Refining a nanobody against a fungal small GTPase

The target was a small monomeric GTPase from Leotiomycetes, possibly one domain of a larger protein: MSTSSRNKNDAQRGQRPDFSRIVLIGDNGSGKTALITRFIFNTFPPPSTNSSSTPKRHRTQRVISSQPCIIELVEAEPQPLASRDGNVNEEIVKEIANADAVVLVYSICGLRWHPLHCEIETERDEWWKMPLEGVKRFAGLVRDEEEGDGREGDDEDEVVMMVLGCQKDREHLRIVREERGRDLAAELGCGFAEVEVQSGCEDINAVIDSLVMHVRERRRRRAECSFCKETALPAPTTGFWERILRR

The starting binder was a nanobody: QVQLVESGGGSVQAGGSLRLSCAASGRNIFIEQMAWFRQAPGKERENVAVIDVLEGSTYYAESVKGRFTISRDNAKNTVYLQMNSLKPEDTAVYYCAADNTVGPLSTDPDEYDYWGQGTQVTVSS

Co-folded model of the target and the binder:
């Protein structure tokens, strides 16, 4: 390891960045765009953008746990499975199927235009359920994709998943107590966090760090399982990252 | 669901050592931190040690600093508590706990969603 890199990559011990695709799924107004804007550009509030028809993709590089990672954030349309014409949006289903991690986003303040919320006579003390019902629907979608593929002999083969409560900077408007979101995540067997991104990037950075490290652990477990069954080359993610980064 | 299984408890003379293990298993394992708690007869459950299972940072209660060491083996999804220089006051049921929430390390038992059955540690004389 005495090859001098001419002071360009002194912190890198001959490692190429790994790659993590993180798909964010949540209803409009849940805070997805603000999360991405803070993480990618370190600004707030997000630019006014319309992402209802096409998922947004943002890619950046970070060093996480002393290893560089190319991180791709994909902002998924809240209704990707059915268009207004009733057609299934297969591109969003493909994004979920190819994700390394899926983040199920809701607002702790609730959704002003949620379909169930259009019934104004709903009791206010039950409004907290509506953002979490959306999360449950999306979690079910992610699980259905996994059941279609790899469940044989590998209990730890499921995609990394997290429930994320956003807009904590608006605590005075909260309708979903933290315990409710945390309990749902525990029931689903996935991670949990609440974040605010108005004042800085510390919360979203901690979330992304956690997700990438869990993706790396899942890959290590899969590689060890492959190695036990046969003499295997490095996991497919190595070839994928080299293809992504080739010039 | 995550299941936690403790092992390694038992009886030992004062000044002795024990090593507790806590293995986590389940389908969708997402764990941010693991902790040991203990409860002596007639007392409330108290935190002993906490570890961030991904980055490895730790916290120890003052009563065990320098004597107990919490460590991890992520390949086995297992956390250990090495207990040295044991005292009769360390006699308790020791519980393993795990938490799925991103955030700072917590000593509050109400913030842990997963719990083991507990293992008895008895330090005599």
């Amino acid at each position: 390891m005495s090859t001098s890199s001419r002071n360009k990559n002194d912190a890198q011990r001959g490692q190429r960045p790994d790659f993590s695709r993180i798909v964010l799924i949540g209803d409009n107004g849940s805070g997805k765009t603000a999360l991405i804007t803070r993480f990618i550009f370190n600004t707030f509030p997000p630019p006014s953008t319309n992402s209802s028809s096409t998922p947004k993709r943002h890619r950046t590089q970070r060093v996480i746990s002393s290893q560089p990672c190319i991180i791709e954030l994909v902002e998924a349309e809240p209704q990707p499975l059915a268009s207004r014409d009733g057609n299934v949006n297969e591109e969003i289903v493909k994004e979920i199927a190819n994700a390394d991690a899926v983040v199920l986003v809701y607002s702790i303040c609730g959704l002003r235009w949620h379909p169930l919320h259009c019934e104004i006579e709903t009791e206010r003390d039950e409004w907290w359920k509506m953002p979490l019902e959306g999360v449950k629907r999306f979690a079910g979608l992610v699980r259905d994709e996994e059941e279609g593929d790899g469940r044989e002999g590998d209990d730890e083969d499921e995609v990394v998943m997290m429930v994320l409560g956003c807009q904590k900077d608006r605590e005075h408007l909260r309708i979903v107590r933290e315990e409710r979101g945390r309990d749902l995540a525990a029931e689903l067997g996935c991670g949990f966090a609440e974040v605010e991104v108005q004042s800085g990037c510390e919360d979203i950075n901690a979330v992304i760090d956690s997700l990438v490290m869990h993706v790396r652990e899942r890959r290590r477990r899969r590689a060890e399982c492959s190695f036990c069954k046969e003499t295997a080359l490095p996991a497919p993610t190595t070839g994928f990252w080299e293809r992504i980064l080739r010039r | 669901q995550v299941q936690l299984v403790e092992s390694g408890g038992g009886s030992v003379q004062a000044g002795g050592s024990l090593r507790l293990s806590c293995a986590a298993s389940g389908r969708n394992i997402f764990i941010e931190q693991m902790a040991w708690f203990r409860q002596a007869p007639g007392k409330e459950r108290e935190n002993v040690a906490v570890i961030d299972v991904l980055e490895g940072s730790t916290y120890y209660a003052e009563s065990v600093k320098g004597r107990f060491t919490i460590s991890r083996d992520n390949a086995k999804n297992t956390v250990y508590l090495q207990m040295n220089s044991l005292k009769p006051e360390d006699t308790a049921v020791y519980y393993c706990a795990a938490d799925n929430t991103v955030g700072p390390l917590s000593t509050d038992p109400d913030e842990y969603d997963y719990w083991g059955q507990g293992t008895q540690v008895t330090v005599s004389s």

Both chains are numbered sequentially, without an antibody numbering scheme; residues cited up to 125 are the binder's, and higher ones the target's. All structures and binding outcomes are computer predictions, not measurements.

The site comprised strands around Val160 and Phe192, helices bearing Ala186 and His214, and an acidic loop containing Glu158. The binder's CDR1 reached from that loop to His214, CDR2 rested on Met213 and His214, and CDR3 paired with the backbone of Phe192 and covered Ala186. Each round modified the template, the best design so far.

Round 1 put threonine in place of Ile29, leucine in place of Phe30 and glutamine in place of Glu32. The variant was predicted to underperform the template. It had no reliable pose to inspect. Phe30 had filled a pocket formed by Val160, Met162, Cys190, Gly191 and His214, which the smaller leucine may have filled less well.

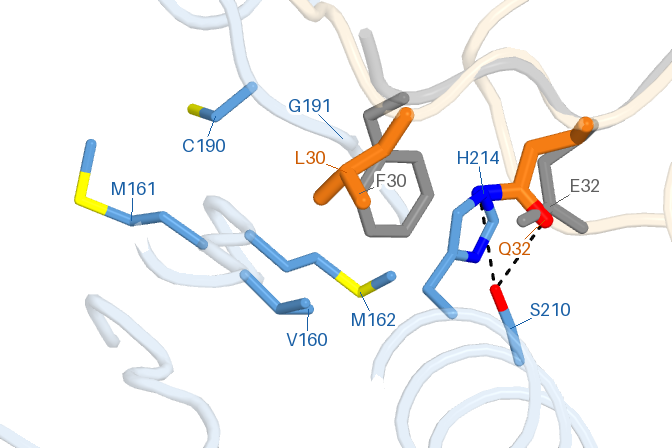
Leu30 and Gln32 near the target's Val160, Ser210 and His214, with old side chains gray, new ones orange and target residues blue. Only one of the repeated predictions is pictured each time, with dashes for its possible hydrogen bonds; a bond that most other predictions lack is treated as absent in the text.

Round 2, with tyrosine in place of Arg27 and leucine in place of Tyr114, compromised predicted affinity. The pose was again uncertain, but neutral tyrosine could not reproduce Arg27's salt bridge to Glu158, nor leucine the hydrogen bond from Tyr114 to the Ala186 backbone.

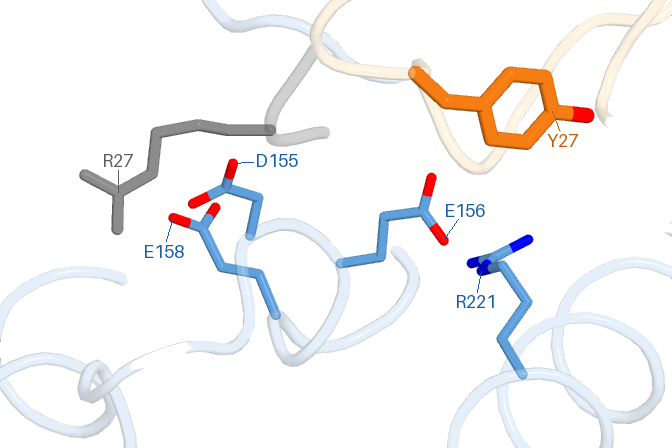
Tyr27, laid onto the earlier pose, near the target's Asp155, Glu156 and Glu158.

With serine in place of Leu54, valine in place of Asn100 and histidine in place of Tyr114, round 3 was expected to grip more loosely. The binder shifted, and all three positions gave something up: packing on Met213 and His214, a hydrogen bond to the Cys190 backbone, and the hold on Ala186, respectively.

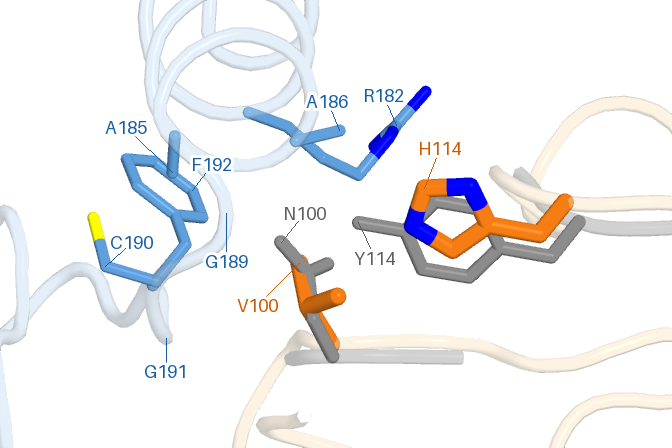
Val100 and His114 near the target's Ala186, Cys190 and Phe192.

Round 4 placed glutamine in place of Glu32 and tyrosine in place of Asp99, and predicted binding hardly moved. Gln32 kept the hydrogen bond to Ser210 but lost that to His214, while Tyr99 settled against Arg182. Glutamine's tolerance here suggested that the other substitutions mattered more in round 1. The template was kept.

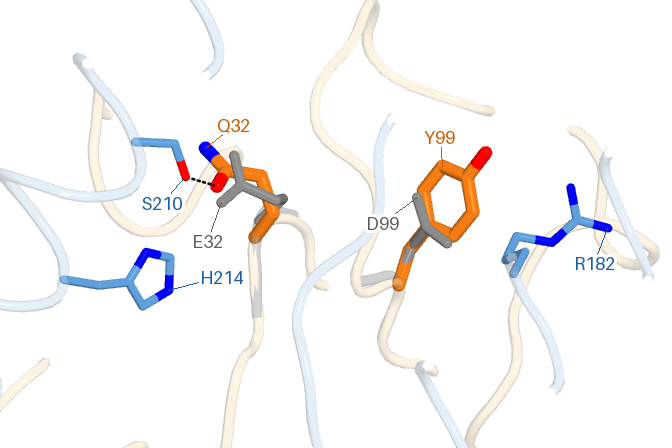
Gln32 and Tyr99 with the target's Arg182, Ser210 and His214.

In round 5, threonine in place of Phe30, phenylalanine in place of Leu54 and isoleucine in place of Thr101 strongly disfavored binding in the model. No dependable pose emerged. The original residues had all packed against the target, at the pocket, the Met213 helix and Phe192, so any might have been responsible.

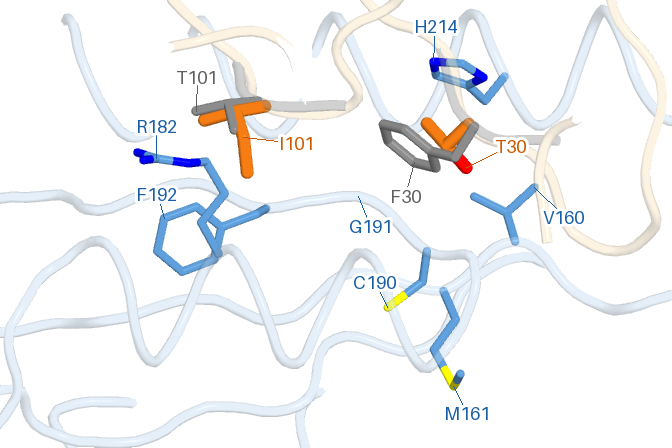
Thr30 and Ile101, laid onto the earlier pose, near the target's Val160, Phe192 and His214.

After round 6 put leucine in place of both Phe30 and Ile31, computed affinity was reduced. The pose could not be trusted here either. Since Ile31 had only grazed His214, removing the ring from the pocket seemed the likelier cause.

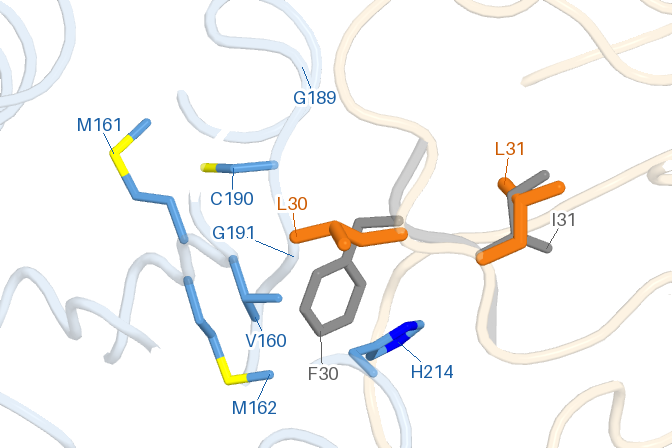
Leu30 and Leu31 near the target's Val160, Met162 and His214.

Round 7, with threonine in place of Glu55 and proline in place of Asp113, was predicted to outperform the template by a wide margin. Asp113 had lain close to the like-charged Asp183; proline removed that charge while still packing on Ala186, which Asn100 now also contacted. Thr55 gave up Glu55's contact with Met213. Relief of repulsion was a plausible explanation, although neither substitution was tested alone. This became the template.

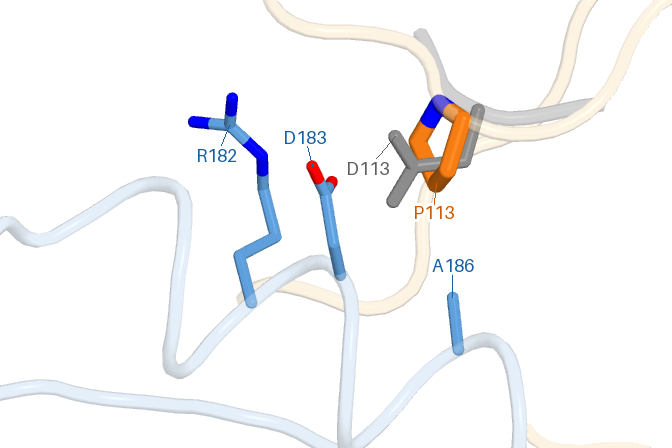
Pro113 beside the target's Arg182, Asp183 and Ala186.

Round 8 introduced glutamine in place of Leu54 and leucine in place of Tyr114, which weakened predicted affinity. Gln54 hydrogen-bonded to His214 but no longer packed on Ser210, and Leu114 rested on Ala186 without bonding to its backbone. The new polar contact apparently did not repay these losses.

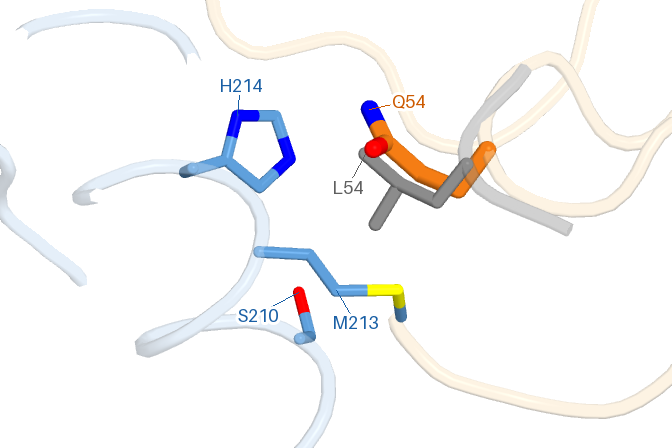
Gln54 against the target's Ser210, Met213 and His214.

With glycine in place of Asn28, asparagine in place of Asp52 and arginine in place of Glu111, round 9 was expected to grip more tightly. The contacts did not explain this, since none of these positions touched the target more than lightly. A less negative binder may simply have suited the acidic surface. All three were carried forward.

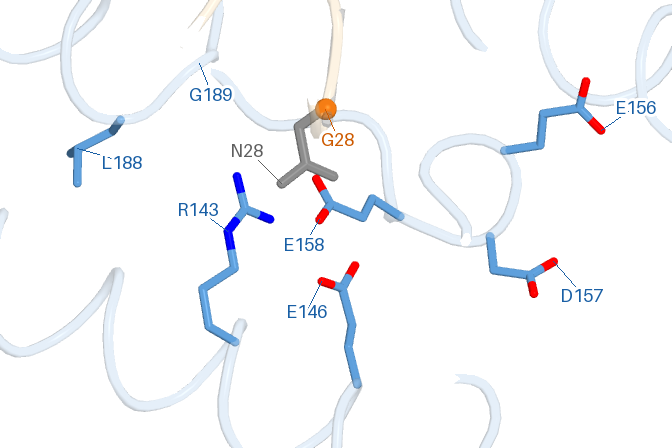
Gly28 near the target's Asp157, Glu158 and Gly189.

In round 10, lysine in place of Arg27 and leucine in place of Pro113 pushed predicted binding downward. Despite retaining the charge, Lys27 lost the Glu158 salt bridge and lay against Asp155. Leu113 moved from Ala186 to Arg182, while Tyr114 lost Ala186 and Asp110 its backbone hydrogen bond to Arg182. Proline may have helped hold this stretch in shape.

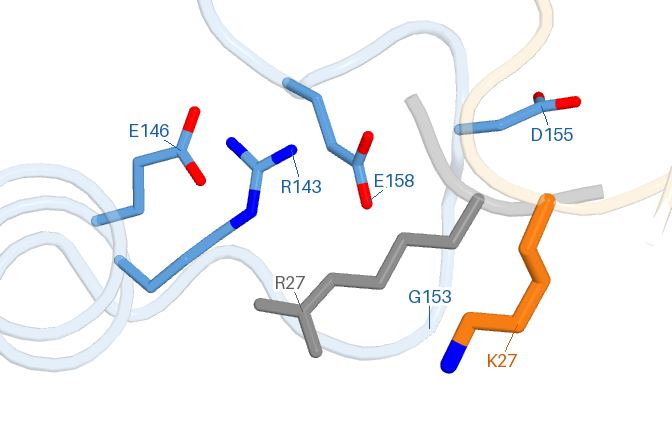
Lys27 near the target's Asp155 and Glu158.

Round 11, with alanine in place of Gly28 and valine in place of Ile29, was essentially neutral in the model. Both new residues merely brushed the target near Gly189, consistent with a peripheral role, and Val102 slipped off Ala193. Neither substitution was retained.

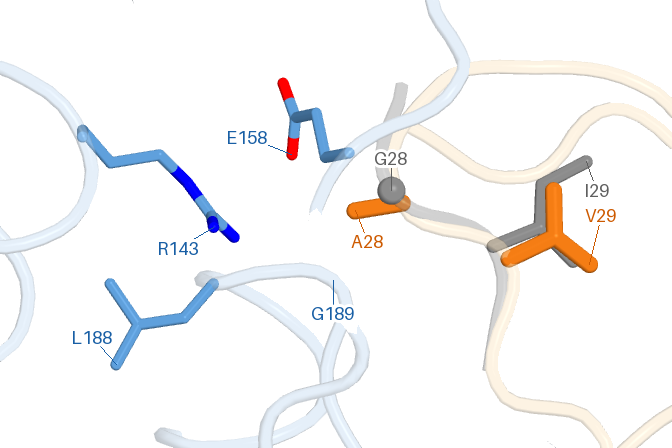
Ala28 and Val29 near the target's Glu158 and Gly189.

Round 12 put arginine in place of Gly26, glutamine in place of Gly28 and glycine in place of Asn100, leaving computed affinity about unchanged. Arg26 formed a salt bridge with Glu156, and Gln28 a hydrogen bond to Arg221. Gly100 kept the backbone pairing with Phe192 but lost asparagine's contacts with Ala186 and Cys190. Gains and losses may have cancelled, and the template stood.

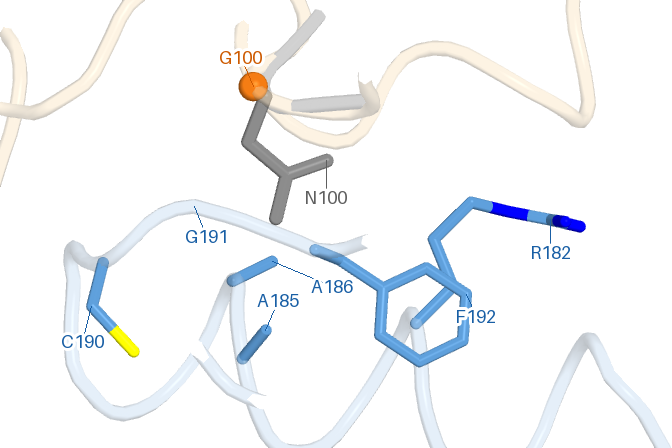
Gly100 near the target's Ala186, Cys190 and Phe192.

Round 13, with threonine in place of Gly28, leucine in place of Ile29 and serine in place of Tyr114, was predicted to fall short of the template. Thr28 bonded to Asp155 and Arg221, and Leu29 packed along the helix from Glu217 to Arg221. However, Phe30 lost Met162, Gly191 and His214, and Ser114 left Ala186 altogether. New contacts at the rim seemed a poor exchange for these.

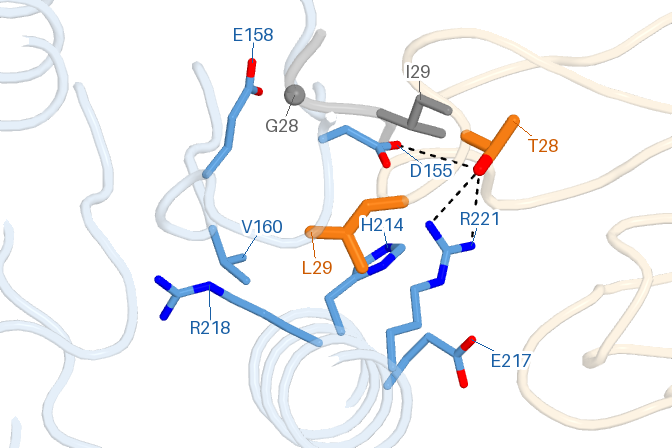
Thr28 and Leu29 near the target's Asp155, Glu217, Arg218 and Arg221.

In round 14, serine in place of Asp99 and isoleucine in place of Tyr114 boosted predicted affinity. Ile114 packed on Ala186 without tyrosine's hydrogen bond, showing that bond to be dispensable, and Pro113 gained contact with Arg182. Leu114 had done the same in round 8, so the difference may have lain in isoleucine's shape, in keeping Leu54, or in shedding the charge at position 99, which made no lasting contact. Both substitutions entered the template.

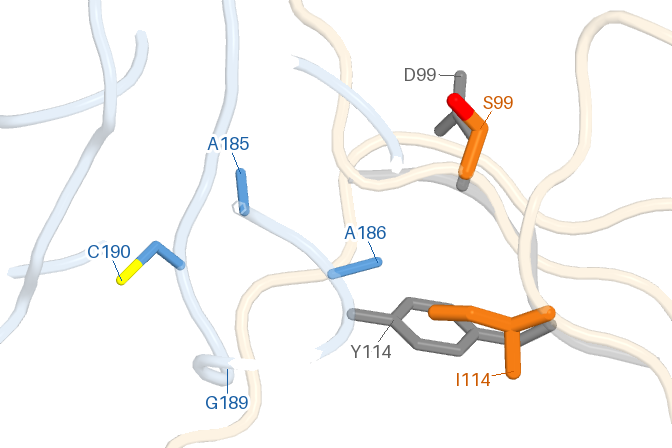
Ser99 and Ile114 with the target's Ala185, Ala186 and Gly189.

With glutamine in place of Phe30, glutamate in place of Thr101 and tryptophan in place of Pro113, round 15 was expected to grip far more loosely. Gln30 made backbone hydrogen bonds but abandoned the nonpolar Val160 and Met162. Glu101 left Phe192 for a salt bridge with Arg182, which also brought it near the like-charged Glu178. Trp113 kept only Ala186, and Arg27's salt bridge disappeared.

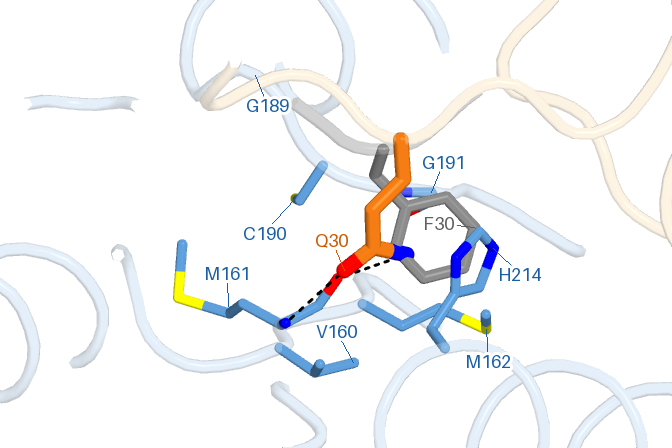
Gln30 among the target's Val160, Met161, Met162 and His214.

Round 16 placed asparagine in place of Leu54, tyrosine in place of Asn100 and glutamine in place of Asp110, and predicted binding declined. Asn54 retained only Met213, and Gln110 lost the backbone hydrogen bond to Arg182. Tyr100 packed broadly but did not reproduce asparagine's bonds to the backbone of Arg182 and Cys190.

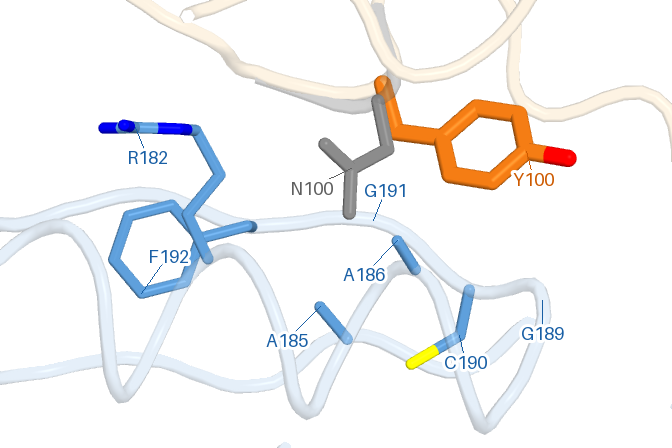
Tyr100 near the target's Ala186, Gly189, Cys190 and Gly191.

In round 17, tryptophan in place of Phe30, valine in place of Leu54 and aspartate in place of Asn100 disfavored binding in the model. Trp30 extended the pocket contacts to Met161 and Leu211, but Val54 reached only Met213. Asp100 exchanged the bonds to Arg182 and Cys190 for one to Ala186, and Arg27 lost its salt bridge. Tryptophan's own effect could not be separated from these losses.

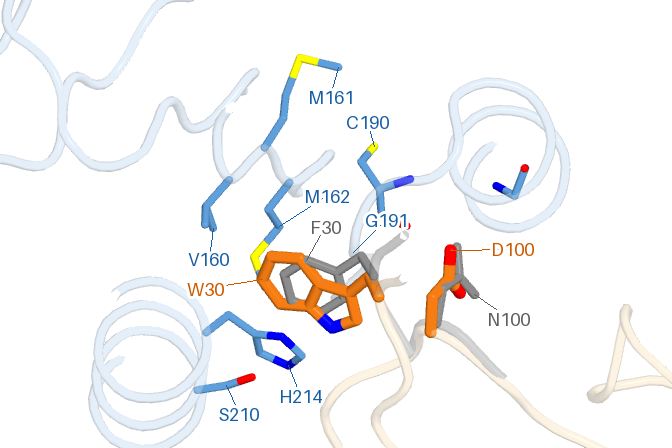
Trp30 and Asp100 near the target's Met161, Ala186, Cys190 and His214.

The best design was therefore the template from round 14, combining Gly28, Asn52, Thr55, Ser99, Arg111, Pro113 and Ile114. It had a confidently modelled interface and far better predicted binding than the start: QVQLVESGGGSVQAGGSLRLSCAASGRGIFIEQMAWFRQAPGKERENVAVINVLTGSTYYAESVKGRFTISRDNAKNTVYLQMNSLKPEDTAVYYCAASNTVGPLSTDPDRYPIWGQGTQVTVSS

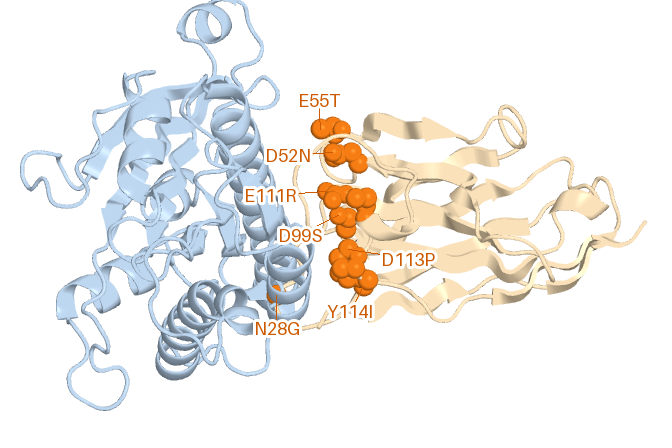
The final complex, with the target pale blue, the binder pale orange and the substituted side chains as orange spheres.

For this target, the predictions favored phenylalanine at binder position 30, in the pocket between Val160, Met162 and His214, and leucine at 54, across Ser210, Met213 and His214. Every variant altering either fared worse, though always alongside other substitutions. They also favored Arg27 paired with Glu158, and Asn100, Thr101 and Val102 along the Phe192 strand, with asparagine's amide bonding to nearby target backbone. Over Ala186, the preferred residues were nonpolar Pro113 and Ile114, while position 32 accepted either glutamate or glutamine as a partner for Ser210.

The predictions further favored less negative charge. Every accepted round removed an acidic residue, and in the final model Arg111 formed a salt bridge with Glu178. They argued against acidic side chains facing Asp183 or Glu178, against small or polar residues in the Phe30 pocket or at position 114, and against trading central packing for extra hydrogen bonds at the rim.